# Mutational analysis of a minibinder against ribosomal protein bS6

The starting design is a helical minibinder of 64 residues, modeled against the strands and an adjoining helix of small ribosomal subunit protein bS6 from unclassified Ignavibacteriota. All structures are computed, so every effect on binding is a prediction rather than a measurement.

Target sequence: MAERRRYETTLIINAALEDQEIDAVVSKVTKYIEDNGGEVENIKNAGRRRLAYPINKKYNGCYVHIQFLASSEFQTIYNKFLILEDTILRHLNLDLPDAMIEYRKQRDLEAGKVSTEKVEEKS

Starting design: GDEEDLEFLEISFDYLKFILVQSGSKDPDEIVDKFIKKIKKMGAIKDEKAAEKMKKILKKRLKQ

Co-folded model of the target and the binder:
């Protein structure tokens, strides 16, 4: 049985596209994942944000996060697919193991506790 | 600042911090160097100035 791992892709999509066109780009990516034996688990559109550097005189991108299951062999062809998509300005593919998800939850809880329990200390 | 992809910076830091904690590795500089090479090859960062700045920020934050 092919071993599947969880990954998270962050896409920066050309924000000059209409919302429907952005949805079509995301659908094209999720279809590519599923056509290659992957399983999309979650899609989060984080909205339009300012880019660190302009790309083709564009200062904004639309950020989309996709969590999915796939084989490690898929990552090479997936990266090539993303590079060739003109509407995707940048992408980042990272492993997202269960331990990483738990790590994020604990860090977020501790950050909330530190904020509410912040105490001024004089040495 | 307006020089950075805040999503990639924070996502990258979370990932590297997890790797450092999980593996027990004590060399944040090496972890960051390998990571930056990987994401440059992936195409996530194309500008050398952005890559060097991100590297310096990540190394500093991981040592804190």
């Amino acid at each position: 049985m092919a071993e599947r791992r969880r990954y998270e892709t962050t896409l920066i999509i050309n924000a000059a596209l209409e919302d429907q066109e952005i949805d079509a780009v995301v659908s094209k990516v999720t279809k590519y994942i599923e056509d290659n034996g992957g399983e999309v688990e979650n899609i989060k559109n984080a909205g339009r944000r300012r880019l660190a550097y302009p790309i083709n005189k564009k200062y904004n991108g639309c950020y989309v996060h996709i969590q999915f299951l796939a084989s490690s062999e898929f990552q090479t062809i997936y990266n090539k697919f993303l590079i060739l998509e003109d509407t995707i300005l940048r992408h980042l593919n990272l492993d997202l193991p269960d331990a990483m998800i738990e790590y994020r939850k604990q860090r977020d809880l501790e950050a909330g506790k530190v904020s509410t329990e912040k105490v001024e200390e004089k040495s | 600042g307006d020089e950075e992809d805040l999503e990639f910076l924070e996502i990258s830091f979370d990932y590297l911090k997890f790797i450092l904690v999980q593996s027990g590795s004590k060399d944040p500089d090496e972890i960051v160097d390998k990571f930056i090479k990987k994401i440059k090859k992936m195409g996530a960062i194309k500008d050398e100035k952005a890559a060097e700045k991100m590297k310096k920020i990540l190394k500093k934050r991981l040592k804190q």

Binder helix 1 supplies most of the interface. Its F8 lies among target T10, I12, R90, H91 and L92, while I11 and Y15 continue along the strands. Farther on, binder D14 forms a salt bridge with target R107, and binder F18 rests against target P97, A99, M100 and Y103. From helix 2, F35 and I39 cover target L94 and L92, and M42 makes a backbone hydrogen bond to target H91.

Each round is compared with the parent sequence, the best design so far. Mutations carry forward only when they improve on it.

## Round 1: F8L/Y15Q

With F8L/Y15Q, the design is far less likely to bind, by the model. The mutations remove aromatic rings from the target patch around I12 and from target L94, and the variant cannot be placed reliably. Lost nonpolar surface is a plausible cause, though either mutation could be responsible.

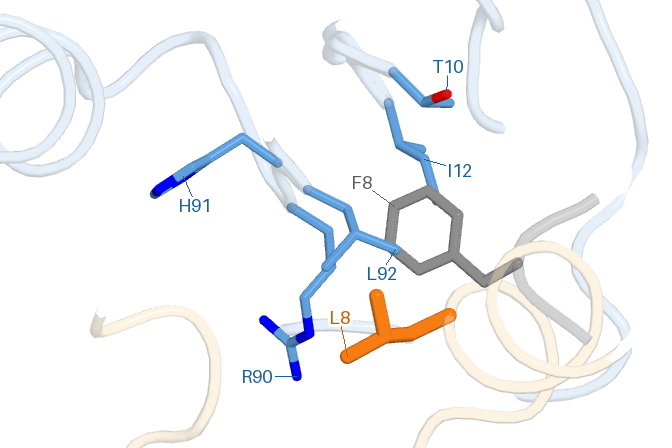
Binder F8L beside target T10, I12, R90, H91 and L92, with the old side chain gray, the new one orange and target residues blue. Throughout, dashed lines are the polar contacts of just the one model drawn; the text follows the consensus of the predictions, so the two can differ.

## Round 2: E7K/D47E

Predicted binding is much weaker for E7K/D47E. Binder K7 lies against target Y63 but brings a positive charge near target R49, suggesting repulsion. Binder E47 has no lasting contact, and binder F8 and I11 both lose target T10.

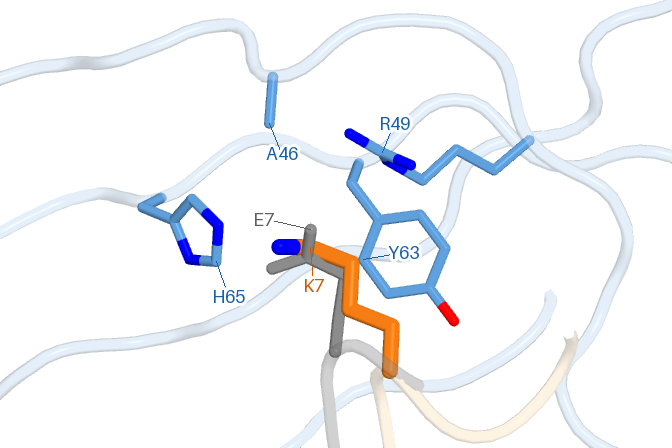
Binder E7K near target R49, Y63 and H65.

## Round 3: D2M/D47F

D2M/D47F is predicted to be deleterious. The binder's aspartates only graze target R50 and Y53, and their replacements find no stable partner, so the added hydrophobic surface probably goes unused. Binder F8 also loses contact with target H91.

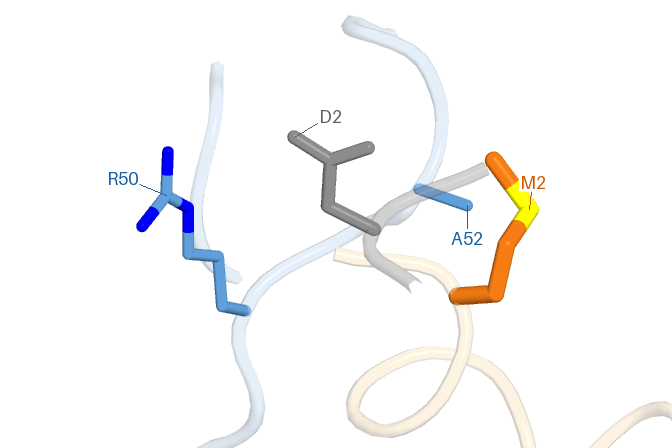
Binder D2M near target R50 and A52.

## Round 4: D2E/G43Q

D2E/G43Q makes predicted binding far weaker. In the parent sequence, D2 and G43 merely brush target R50 and H91, yet the variant has no dependable placement. The binder loop may need glycine's backbone freedom, but the contacts do not settle this.

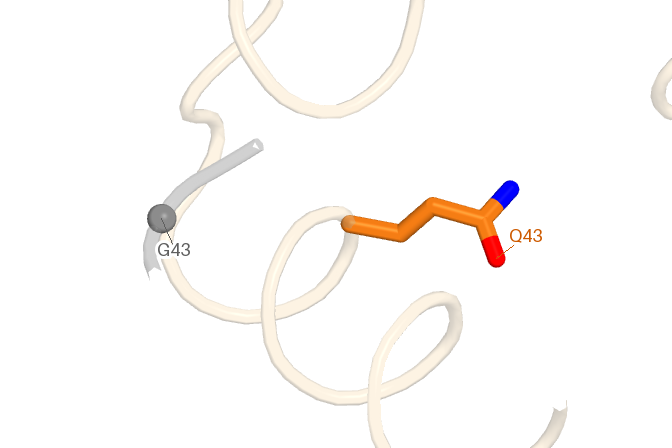
Binder G43Q, with the variant overlaid on the parent's pose and no target residue close enough to draw.

## Round 5: F8Y/F35W

The model rates F8Y/F35W as less likely to bind. Both larger rings keep their partners, and binder Y8 adds a hydrogen bond to the backbone of target H91. Binder Y15 also gains hydrogen bonds, while binder I11 loses target T10. Added polar contacts thus do not guarantee improvement.

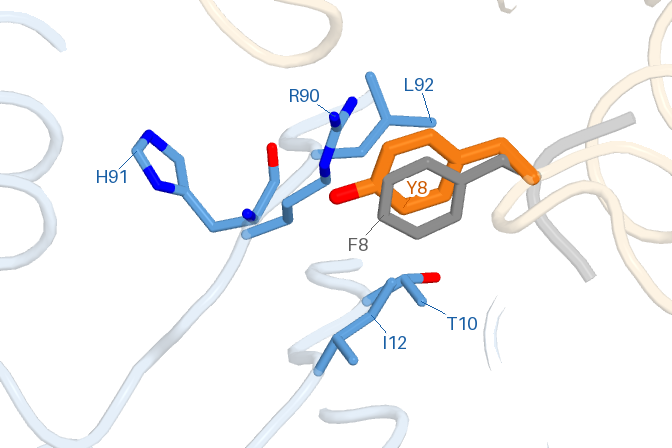
Binder F8Y among target T10, I12, R90, H91 and L92.

## Round 6: D5E/A44V

D5E/A44V is predicted to be strongly deleterious. Binder E5 makes no persistent contact. Binder V44 meets target L92 as alanine does, but binder I39 loses that same residue, suggesting that the branched valine crowds the site.

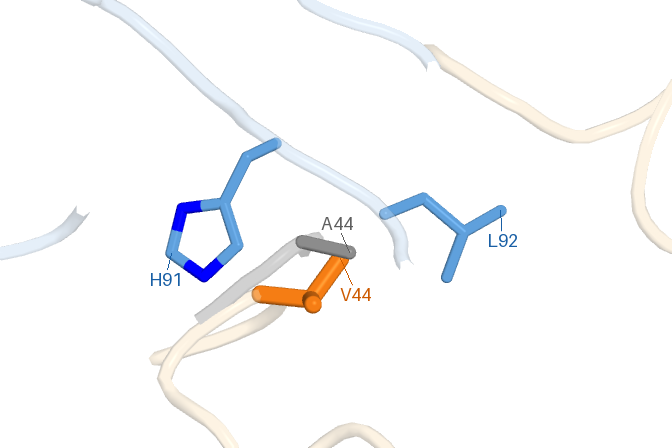
Binder A44V beside target H91 and L92.

## Round 7: M42Q/A50M

M42Q/A50M is predicted to be neutral, and the parent sequence stays. Binder Q42 keeps the backbone bond to target H91, trades target L92 for N79 and hydrogen bonds to the backbone of target N93. Binder position 50 loses target Y53. Methionine appears dispensable at binder position 42, although opposing effects could cancel.

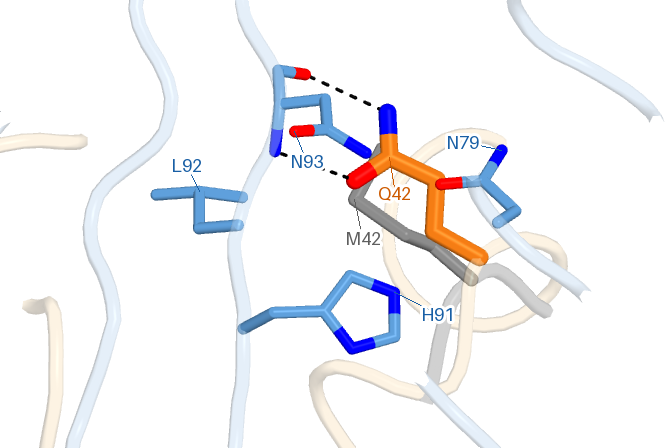
Binder M42Q with target N79, H91, L92 and N93.

## Round 8: E4V/M42E

Predicted binding is stronger with E4V/M42E, which becomes the parent sequence. Binder E42 retains the bond to target H91 and leaves target L92 and N93 for the polar N79. Binder V4 only skims target Y53, but its neighbors engage: E3 with that tyrosine, and D5 with target I12 and Y63. A better seated N-terminus may explain the gain, which cannot be assigned to either mutation alone.

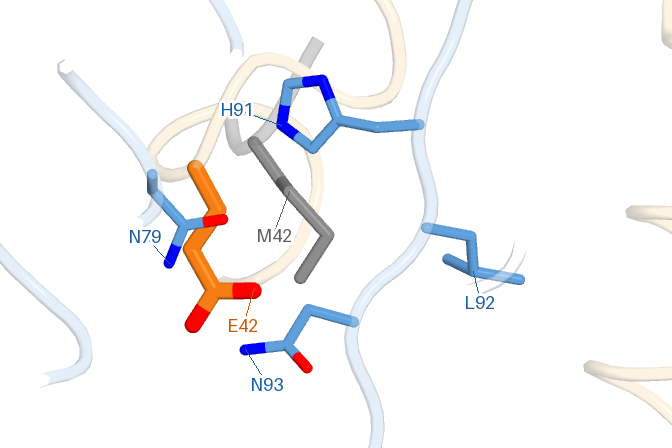
Binder M42E with target N79, H91, L92 and N93.

## Round 9: V4L/E42F

V4L/E42F leaves the design much less likely to bind, by the model. Binder L4 makes only glancing contacts, and binder F42 preserves those with target N79 and H91. The contacts do not explain the drop, although phenylalanine may suit these polar neighbors poorly.

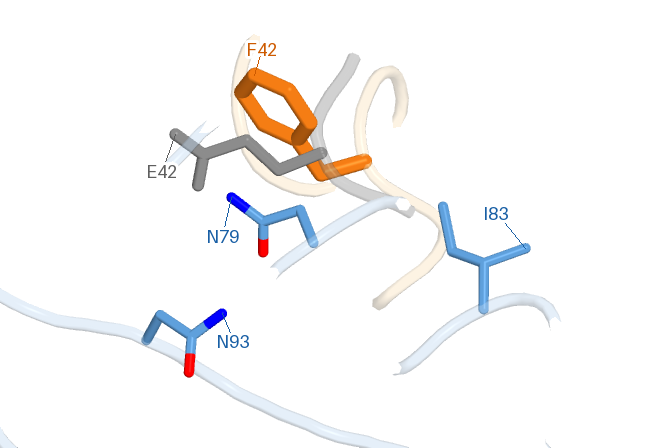
Binder E42F near target N79, I83 and N93.

## Round 10: F18M/A44L

For F18M/A44L, the predicted effect is severely deleterious, and no reliable complex emerges. Methionine replaces the binder ring that spans target P97, A99, M100 and Y103, while leucine adds bulk beside target L92. As in round 6, binder position 44 may lack room.

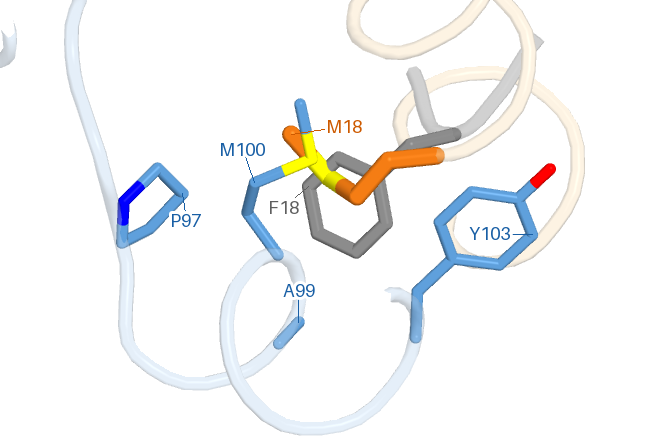
Binder F18M with target P97, A99, M100 and Y103.

## Round 11: E42K/G43N

E42K/G43N weakens predicted binding. Binder K42 keeps the contacts with target N79 and H91, and binder N43 only brushes the surface nearby. The charge reversal or the loss of glycine could matter, but the contacts offer no clear cause.

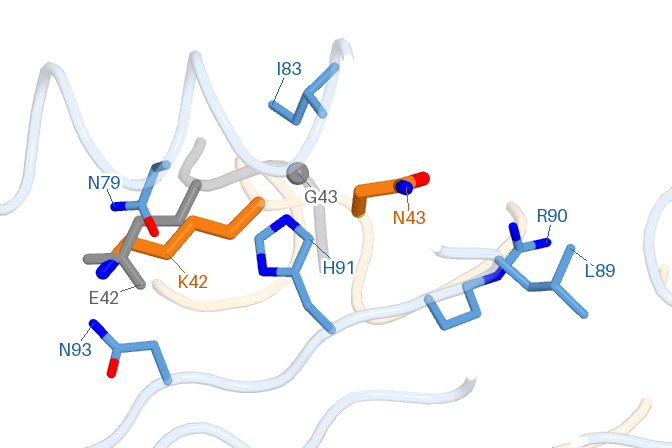
Binder E42K/G43N near target N79, I83, L89, R90 and H91.

## Round 12: I11M/F18H

By the model, I11M/F18H is far less likely to bind. Binder M11 exchanges target L92 for H65, and the smaller, more polar binder H18 loses target Y103. Nonpolar packing apparently suffers at both sites, despite a new hydrogen bond from binder E7 to target H65.

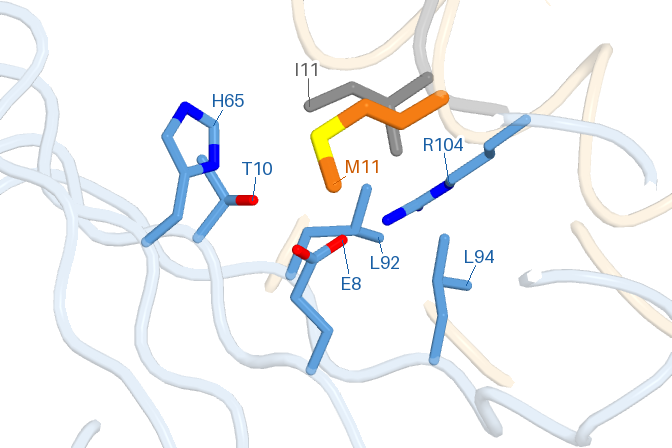
Binder I11M among target T10, H65, L92 and L94.

## Round 13: K34R/K49R

Predicted binding is essentially unchanged by K34R/K49R, and neither mutation is kept. Both binder positions remain positively charged and have no sustained contact with the target, which fits the outcome.

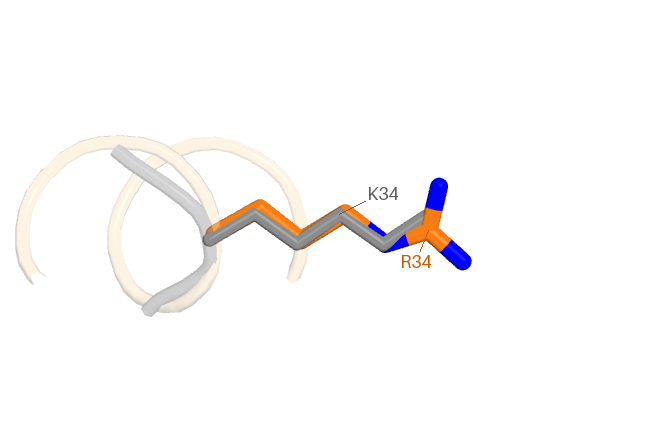
Binder K34R, with no target residue near enough to show.

## Round 14: S12V/D14Y

S12V/D14Y gives much weaker predicted binding. Binder V12 gains contact with target L92, but replacing binder D14 removes the parent's salt bridges to target R104 and R107, and tyrosine finds no substitute partner. Lost charge pairing is a likely contributor, alongside reduced packing by binder D5 and F8.

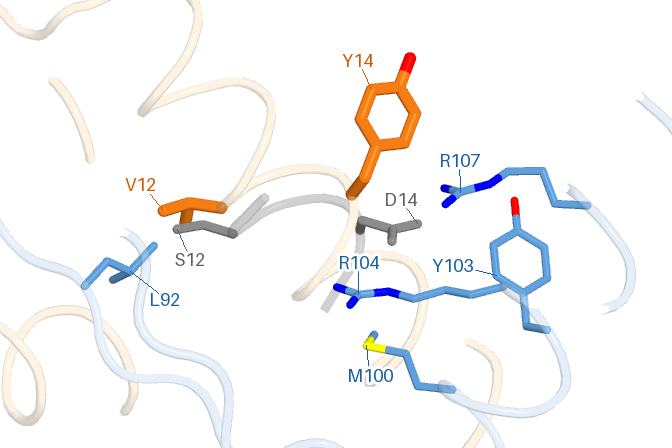
Binder S12V/D14Y with target L92, Y103, R104 and R107.

## Round 15: E7Y/F18W

The model predicts E7Y/F18W to be highly deleterious. Binder Y7 reaches target T10 and H65 but gives up the parent's salt bridge to target R49. Binder W18 loses target Y103, and the bridge from binder D14 to target R107 also breaks. Larger rings seem unable to compensate for these losses.

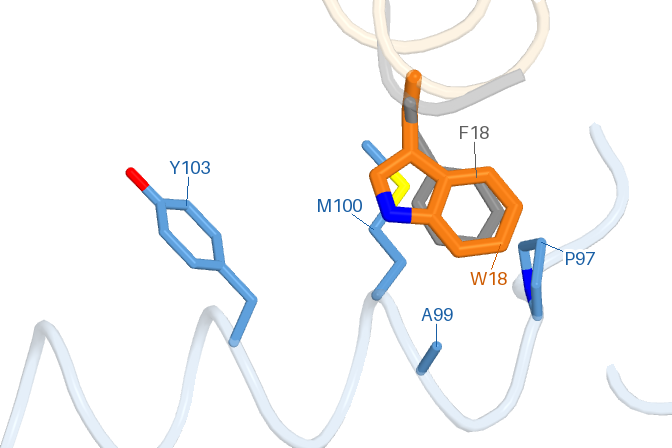
Binder F18W with target P97, A99, M100 and Y103.

## Round 16: I11L/K46R

I11L/K46R is predicted to be beneficial, and both mutations enter the parent sequence. Binder L11 keeps target T10 and L92, while binder R46 approaches the like-charged target R90, normally an unfavorable arrangement. Leucine's shape may fit the strands better, but the contacts leave the gain unexplained.

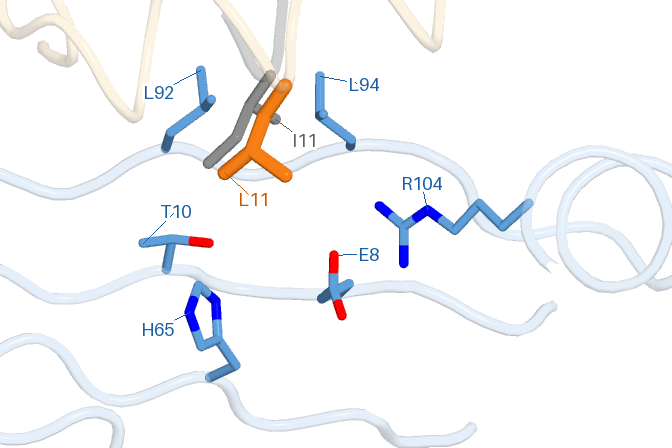
Binder I11L among target T10, H65, L92 and L94.

## Round 17: D5I/L6P

With D5I/L6P, the design is more likely to bind, by the model, and both mutations are retained. Binder I5 gives up aspartate's hydrogen bond to target Y63 and nestles against target I12, Y53 and R90. Binder P6 keeps target A52, and binder R46 now rests against target R90. Isoleucine may extend the nonpolar interface while proline steadies the start of helix 1, though their effects are not separated.

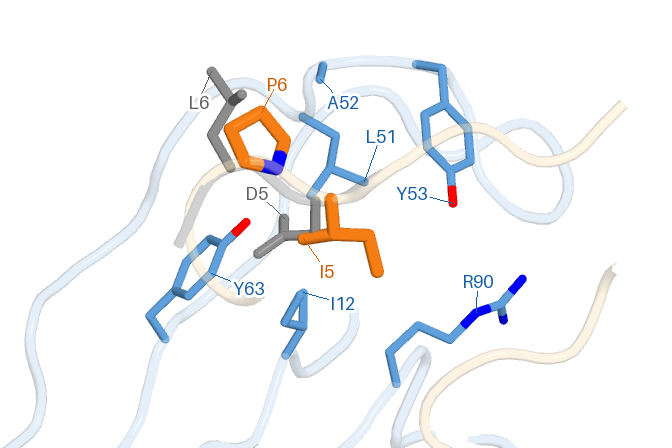
Binder D5I/L6P with target I12, A52, Y53, Y63 and R90.

## Final design: E4V/D5I/L6P/I11L/M42E/K46R

The best design combines the mutations of rounds 8, 16 and 17. Its predicted binding is much stronger than that of the starting design, and its interface is modeled with confidence.

Final sequence: GDEVIPEFLELSFDYLKFILVQSGSKDPDEIVDKFIKKIKKEGAIRDEKAAEKMKKILKKRLKQ

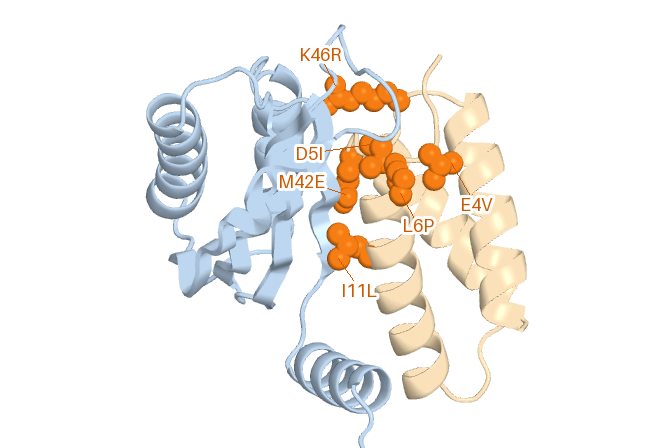
The final complex, with the target pale blue, the binder pale orange and side chains that differ from the start as orange spheres.

## What the target wants from a binder

The predictions favor nonpolar side chains across the target strands: binder I5, F8 and L11 over the patch around target T10, I12 and L92, supported by binder I39, with binder Y15 and F35 on target L94. Against the target helix, they favor phenylalanine at binder position 18, the only residue tried there that is seen to reach target Y103.

Acidic residues flank this core, with binder E7 facing target R49 and binder D14 facing target R107. Binder position 42 bonds to target H91 through its backbone, and glutamate is its side chain in the best designs. Small residues appear preferable at binder positions 43 and 44, and proline is accommodated at position 6.

Because mutations come in pairs, these individual preferences remain inferences. On the binder, the predictions argue against replacing F8 or F18, removing the negative charges at 7 and 14, enlarging G43 or A44, and adding bulky hydrophobic groups where they gain no packing.